# Swaps in a minibinder for a single-stranded DNA-binding protein

Target, the single-stranded DNA-binding protein from Peptostreptococcaceae: MNNVCLVGRLTKDPEFKYIPKSGTPVATFTIAIDRDYVNKEGQKETDFIPVEVMGKSAEYCASYITKGRLVALKGEIRVDSYTDKKTEEKKDIYESSYKDGNVFRK

Starting binder: PRPRRYRIRPAPGQSDEEVLAALARALADRNFIIVQDDDGNIPIFFLDDPDDPIFIRLLPPAQ

This is the structural model for those sequences.
């Protein structure tokens, strides 16, 4: 099972494009998520998580969300293996994966 | 089929993030995007059927 649920705010307006080969719509954006706890210095830290949405949902994302908007997402974590990004079928929903081979940089 | 619209009232002290998290847990079997817009509406788009969204209106919190 590969499921992730994230709640956070967009750091910038989403970028939208069509994949040239297939014409598949893709929206990409980054969400800022505050951690639930304070660190040893009493400060809350923020994680920045890149998100990719593909398909018709990407068109709706690009129409409805803008910088600063609070969103909740449910999808899957994509680890860029480069072995599955071409022929692999797991392209439906990339909520926190990153296509350049780094889900938040390894 | 018409867009489903609901109104919900957050618990006292419940943040917007907590409201969205609670909605996300209630939708556990589907992949979705939940957005809080500037008008206080919360559209929910299901990634397998984005043409059939749910719209939720946040009411003021209960006192």
């Amino acid at each position: 099972m590969n499921n992730v649920c994230l709640v956070g705010r967009l750091t910038k307006d989403p970028e939208f494009k069509y994949i040239p080969k297939s014409g598949t719509p893709v929206a990409t954006f980054t969400i800022a998520i505050d951690r639930d706890y304070v660190n040893k210095e009493g400060q809350k830290e923020t994680d920045f998580i890149p998100v990719e949405v593909m398909g018709k949902s990407a068109e709706y994302c690009a129409s409805y969300i803008t910088k600063g908007r609070l969103v909740a997402l449910k999808g899957e974590i994509r680890v860029d293996s480069y072995t599955d990004k071409k022929t692999e079928e797991k392209k439906d929903i990339y909520e926190s994966s990153y296509k350049d081979g780094n889900v938040f940089r390894k | 089929p018409r867009p489903r619209r609901y109104r919900i009232r957050p618990a006292p002290g419940q943040s917007d993030e907590e409201v969205l998290a609670a909605l996300a847990r209630a939708l556990a079997d589907r992949n979705f995007i939940i957005v809080q817009d500037d008008d206080g509406n919360i559209p929910i788009f299901f990634l397998d059927d984005p043409d059939d969204p749910i719209f939720i209106r946040l009411l003021p919190p209960a006192q």

Every structure here, and the effect of every swap, comes from a computer model and has not been measured.

## The binder's strands and helix

What does F45D+F46Y do? In the binder's third strand, Phe45 rests against target Tyr60 and Tyr64, while Phe46 grazes target Ser57.

Prediction: The pair is deleterious, leaving no reliable pose. Aspartate probably suits the two tyrosines poorly, though the swaps are not separated.

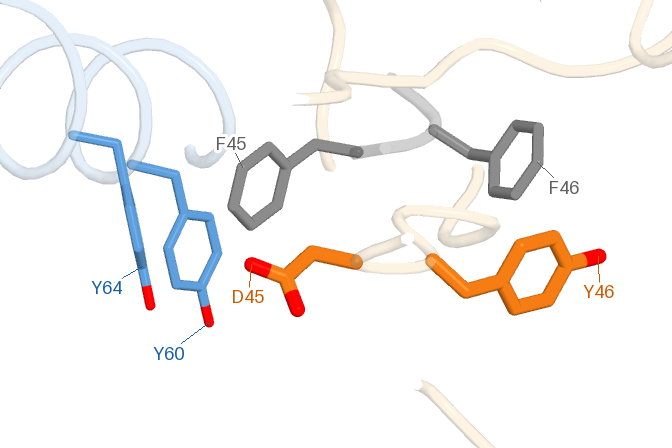
F45D+F46Y overlaid on the earlier pose by target Tyr60 and Tyr64, with old side chains gray, new ones orange and target residues blue. Here and below, any dashes link polar atoms that lie close in one sampled model; only those that persist from model to model count as bonds in the text.

How does L20A+L27V fare? In the binder's helix, Leu20 lies against target Leu70, Val71 and Ala72, and Leu27 has no steady contact.

Prediction: Binding is reduced, and the model cannot place the binder confidently. Alanine may be too short for this hydrophobic patch, but L27V could also contribute.

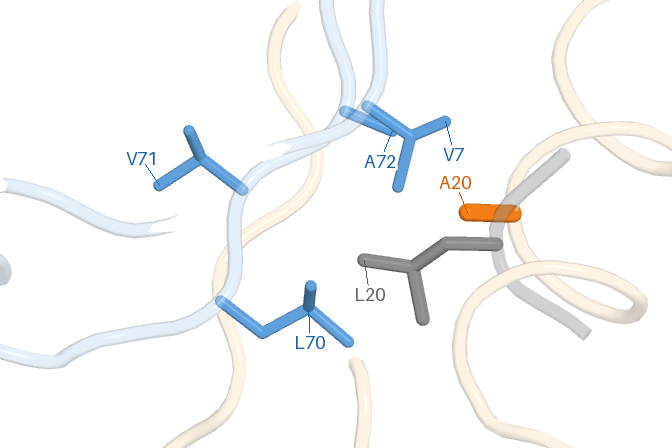
L20A beside target Val7, Leu70, Val71 and Ala72.

What about D37P? Binder Asp37, in the second strand, only brushes target Arg69.

Prediction: The swap weakens binding, and no dependable pose emerges. Proline may distort this strand, which pairs with the target's backbone.

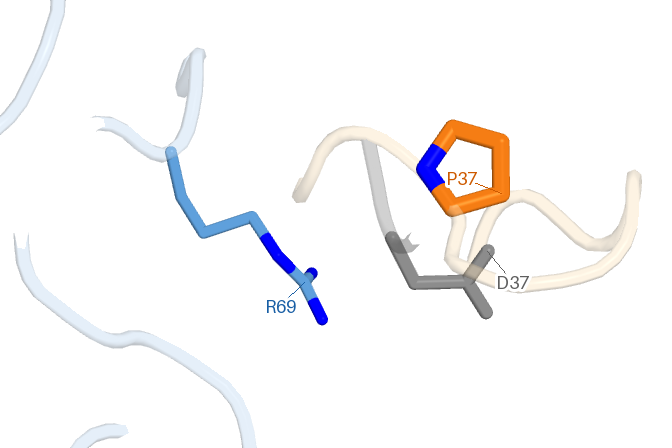
D37P near target Arg69.

What follows from A26E+Q36L? The binder's helical Ala26 has no steady contact. Its second-strand Gln36 hydrogen-bonds to target Arg69 and pairs backbones with target Leu70.

Prediction: Binding is greatly improved, making this the current lead. Leu36 loses the Arg69 bond but keeps the pairing and now packs against Leu70, and binder Phe32 reaches target Ala72. Glu26 makes no steady contact, so added hydrophobic packing is the likely reason, although neither swap is tried alone.

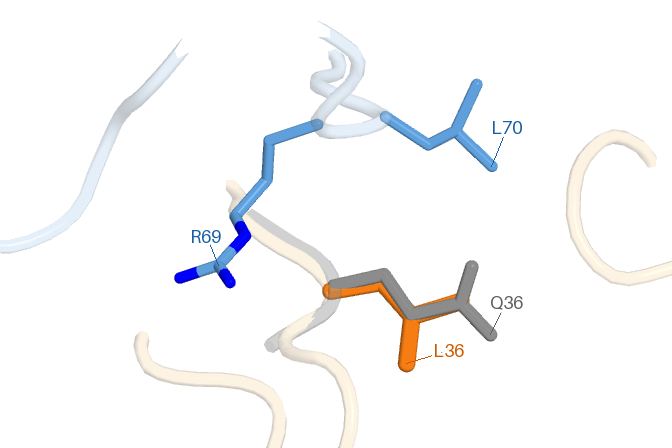
Q36L with target Arg69 and Leu70.

How does E17Q+F46E compare? Glu17, in the binder's helix, leans on target Val7 and Leu70, and binder Phe46 skims target Ser57.

Prediction: The variant is much less likely to bind and has no reliable pose. Replacing Phe46 may destabilize the binder's sheet, but it never changes alone, and Glu17's charge could matter too.

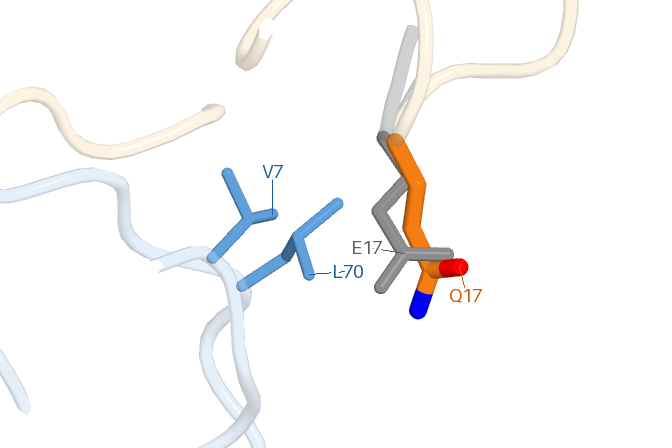
E17Q next to target Val7 and Leu70.

## The outlying strands

Does P3I matter? Pro3, in the binder's first strand, has no steady contact with the target.

Prediction: It is deleterious. Ile3 also stays clear of the target, so contacts offer no explanation.

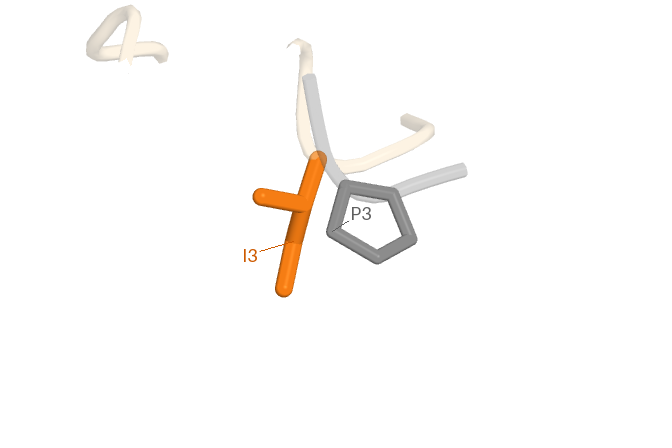
P3I, with no target residue close enough to draw.

Does P53I matter? Pro53, in the binder's fourth strand, likewise lacks a steady contact.

Prediction: The swap is beneficial and joins the current lead. Ile53 gains no contact, but isoleucine favors strands and may steady the binder's fold.

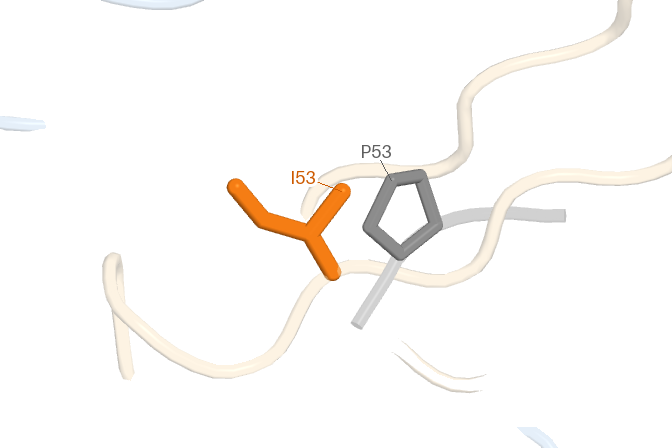
P53I, with no target residue near enough to show.

What happens with Y6F+D52G? Binder Tyr6 and Asp52, in the first and fourth strands, make no lasting target contact.

Prediction: Binding is reduced. The pose shifts, though neither new residue engages the target. Glycine might loosen the sheet, but the contacts leave the cause open.

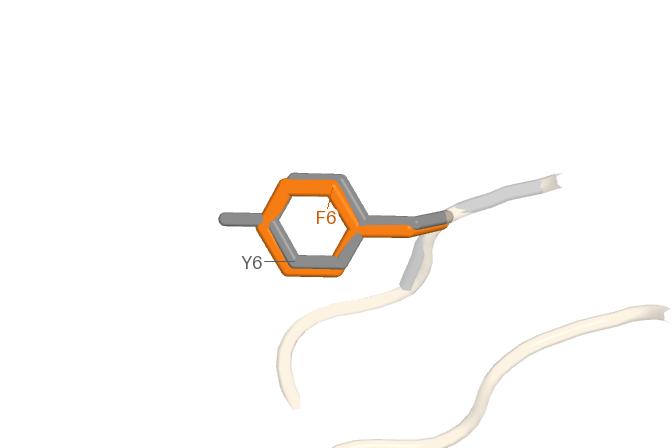
Y6F, with the old binder overlaid on the new pose and no target residue in range.

## In and around the pairing strand

What is the effect of F32P? In the binder's second strand, Phe32 covers target Ala72, Leu73 and Lys74 and pairs backbones with Lys74.

Prediction: Binding is sharply weakened. Pro32 keeps its backbone bond but packs only against Lys74. The pose moves, with binder Asn31 leaving Lys74 and binder Ile53 meeting target Tyr60. Proline probably covers too little surface and strains the strand.

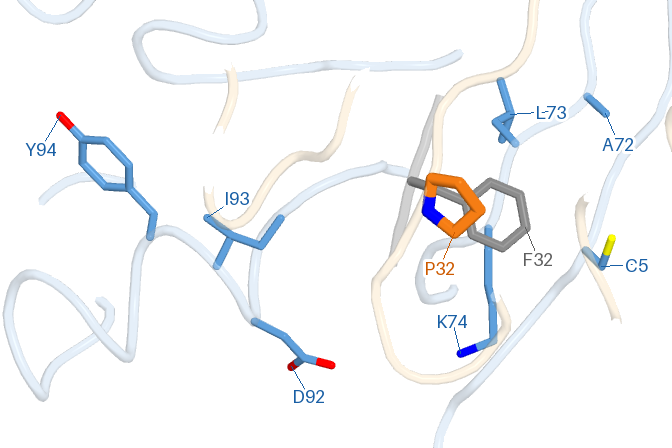
F32P with target residues including Ala72, Leu73 and Lys74.

Where does I34T+D48E lead? Binder Ile34 meets target Ala72 through both packing and backbone pairing, while Asp48, in a binder loop, has no steady contact.

Prediction: The pair is strongly deleterious. Thr34 retains both interactions and Glu48 adds none, yet the binder shifts. Its Ile33 trades target Val53 for Ile65, and its Phe45 loses target Cys61. Threonine may be too polar here, though D48E could share the blame.

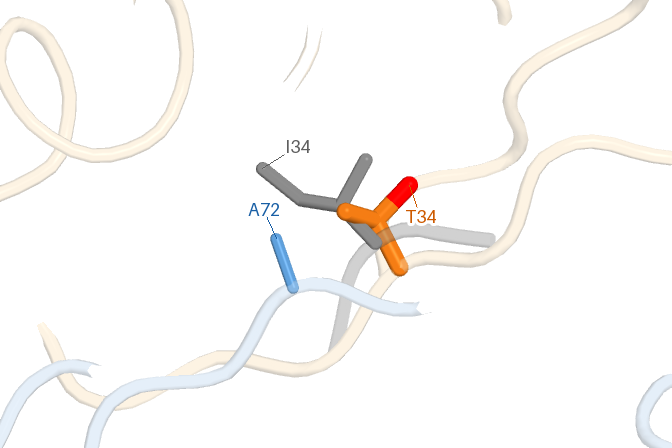
I34T against target Ala72.

What comes of P3I+I8L? Neither Pro3 nor Ile8, both in the binder's first strand, touches the target steadily.

Prediction: Binding is improved, and both swaps enter the current lead. Neither creates a steady contact to explain this. P3I alone was deleterious in an earlier lead, which points toward I8L, but P53I has been added since and I8L is never tried alone.

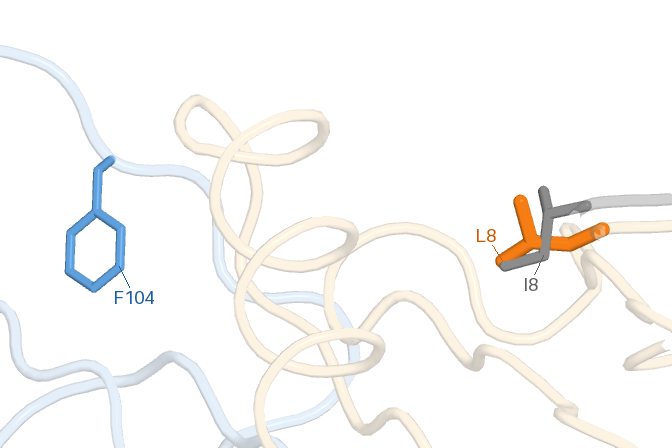
I8L near target Phe104.

How does I33R+P43I turn out? Binder Ile33, in the pairing strand, nestles against target Val53 and Leu73. Binder Pro43, in the third strand, sits on target Tyr64.

Prediction: The design is far less likely to bind, and the model finds no convincing pose. Burying arginine among hydrophobic residues is probably costly, although losing Pro43 may also count.

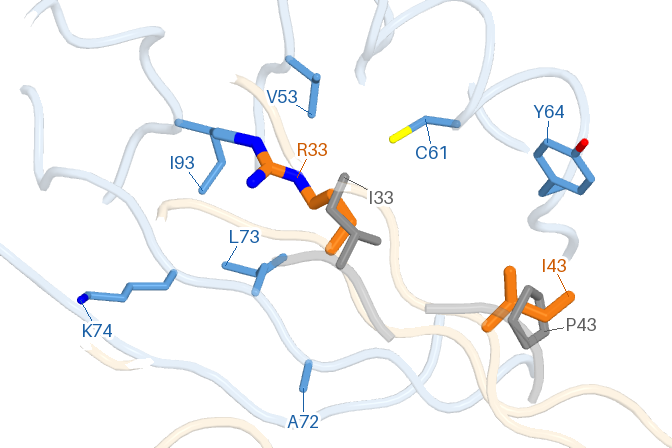
I33R+P43I with target residues including Val53, Tyr64 and Leu73.

## Loops, helix and pairing strand

What does P50D change? Pro50, in a binder loop, rests on Lys56 and Tyr60 of the target's helix.

Prediction: Binding is reduced. Asp50 touches only Lys56, and the pose shifts. Binder Ile53 reaches Tyr60, but binder Asp51 loses its hydrogen bond to that tyrosine, binder Arg30 its bond to target Lys74, and binder Ile33 its contact with target Leu73. Proline's rigidity may hold this loop in position.

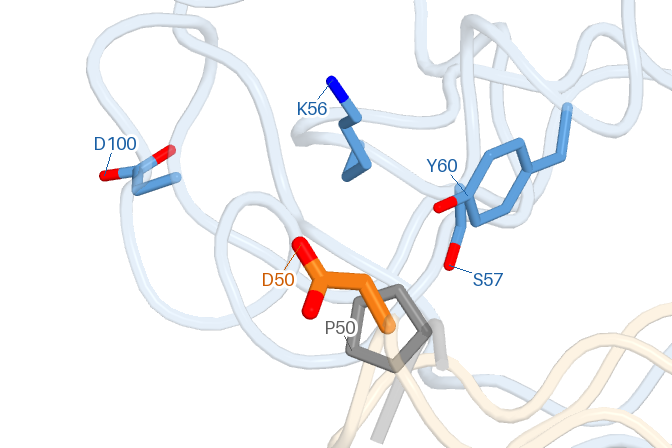
P50D with target Lys56, Ser57, Tyr60 and Asp100.

What about L20M, where the binder's helical Leu20 meets target Leu70, Val71 and Ala72?

Prediction: The swap is about neutral, and the current lead keeps leucine. Met20 reaches the same three residues, though binder Glu17 loses target Val7. A hydrophobic side chain of similar size seems to suffice.

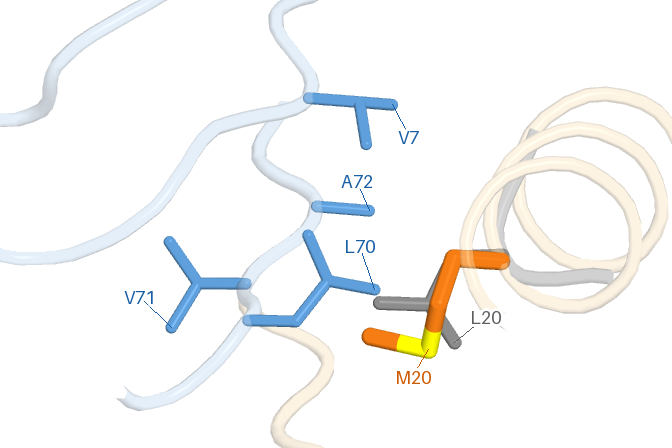
L20M beside target Val7, Leu70, Val71 and Ala72.

How does N31D+P50A do? In the binder's loops, Asn31 lies against target Lys74, and Pro50 against target Lys56 and Tyr60.

Prediction: The pair weakens binding. Both new residues keep those contacts, but binder Asp51 again loses its bond to Tyr60. That fits a role for proline in shaping the loop, without excluding an effect of N31D.

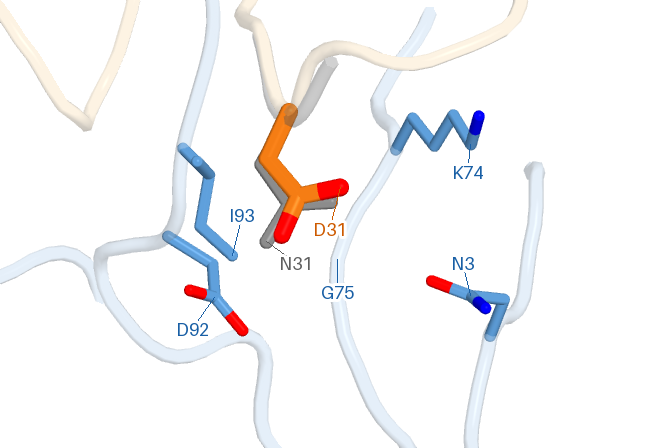
N31D, with the old binder overlaid on the new pose, near target residues including Asn3, Lys74 and Gly75.

What does L20Q do to the binder helix's contact with target Leu70, Val71 and Ala72?

Prediction: Binding is greatly reduced. Gln20 makes no steady contact, and the pose shifts. Binder Glu17 leaves target Val7 and Leu70, and binder Phe32 leaves Ala72, while binder Ile33 picks up Val71 and binder Leu36 picks up Val71 and Ala72. Glutamine is close to methionine in size, so polarity is the likely problem.

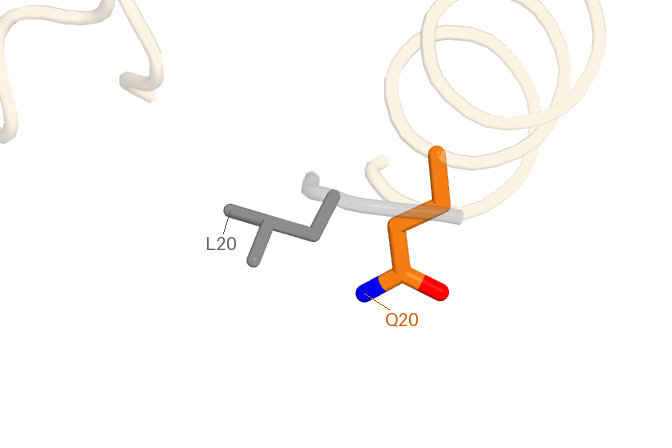
L20Q, with the old binder overlaid on the new pose and no target residue close enough to draw.

What is the result of I34R? Binder Ile34 packs against target Ala72 and pairs with its backbone.

Prediction: The swap is strongly deleterious, leaving no trustworthy pose. Together with the threonine variant, this suggests that the site needs a nonpolar side chain.

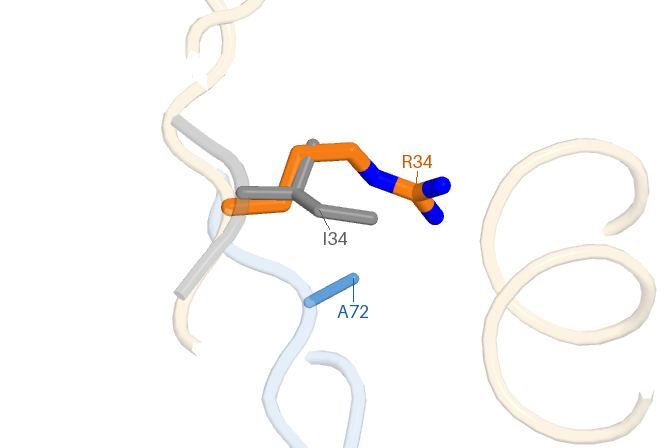
I34R beside target Ala72.

## The whole interface

The best design carries P3I+I8L+A26E+Q36L+P53I. It has a confidently modelled interface and is predicted to be far more likely to bind than the starting binder.

Final binder: PRIRRYRLRPAPGQSDEEVLAALARELADRNFIIVLDDDGNIPIFFLDDPDDIIFIRLLPPAQ

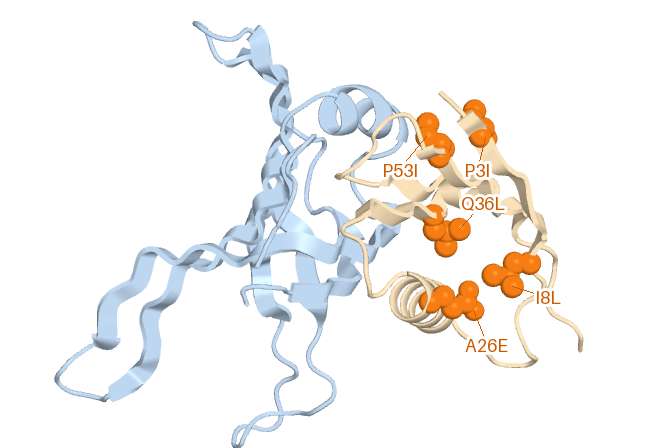
The final complex, with the target pale blue, the binder pale orange and side chains that differ from the start as orange spheres.

What does this target want from a binder? The predictions favor a hydrophobic strand, Phe32 through Leu36, that pairs with the backbone of target Lys74, Ala72 and Leu70. Binder position 32 suits a large aromatic side chain, and positions 33 to 36 suit branched nonpolar ones. Position 20 in the neighboring helix calls for leucine or methionine.

Against the target's helix, the modelled binder sets aromatic Phe45 on Tyr60, Cys61 and Tyr64, Pro43 on Tyr64, and rigid Pro50 on Lys56 and Tyr60. Binder Asp38 and Asp51 form salt bridges with target Arg69 and Lys56, though neither was varied.

The predictions argue against polar or charged side chains at binder positions 20 and 34, proline at 32 or 37, and replacing Pro50. Paired swaps also cast doubt on charges at 33, 45 and 46. Strand positions with no steady target contact can move the prediction either way, so they deserve attention too.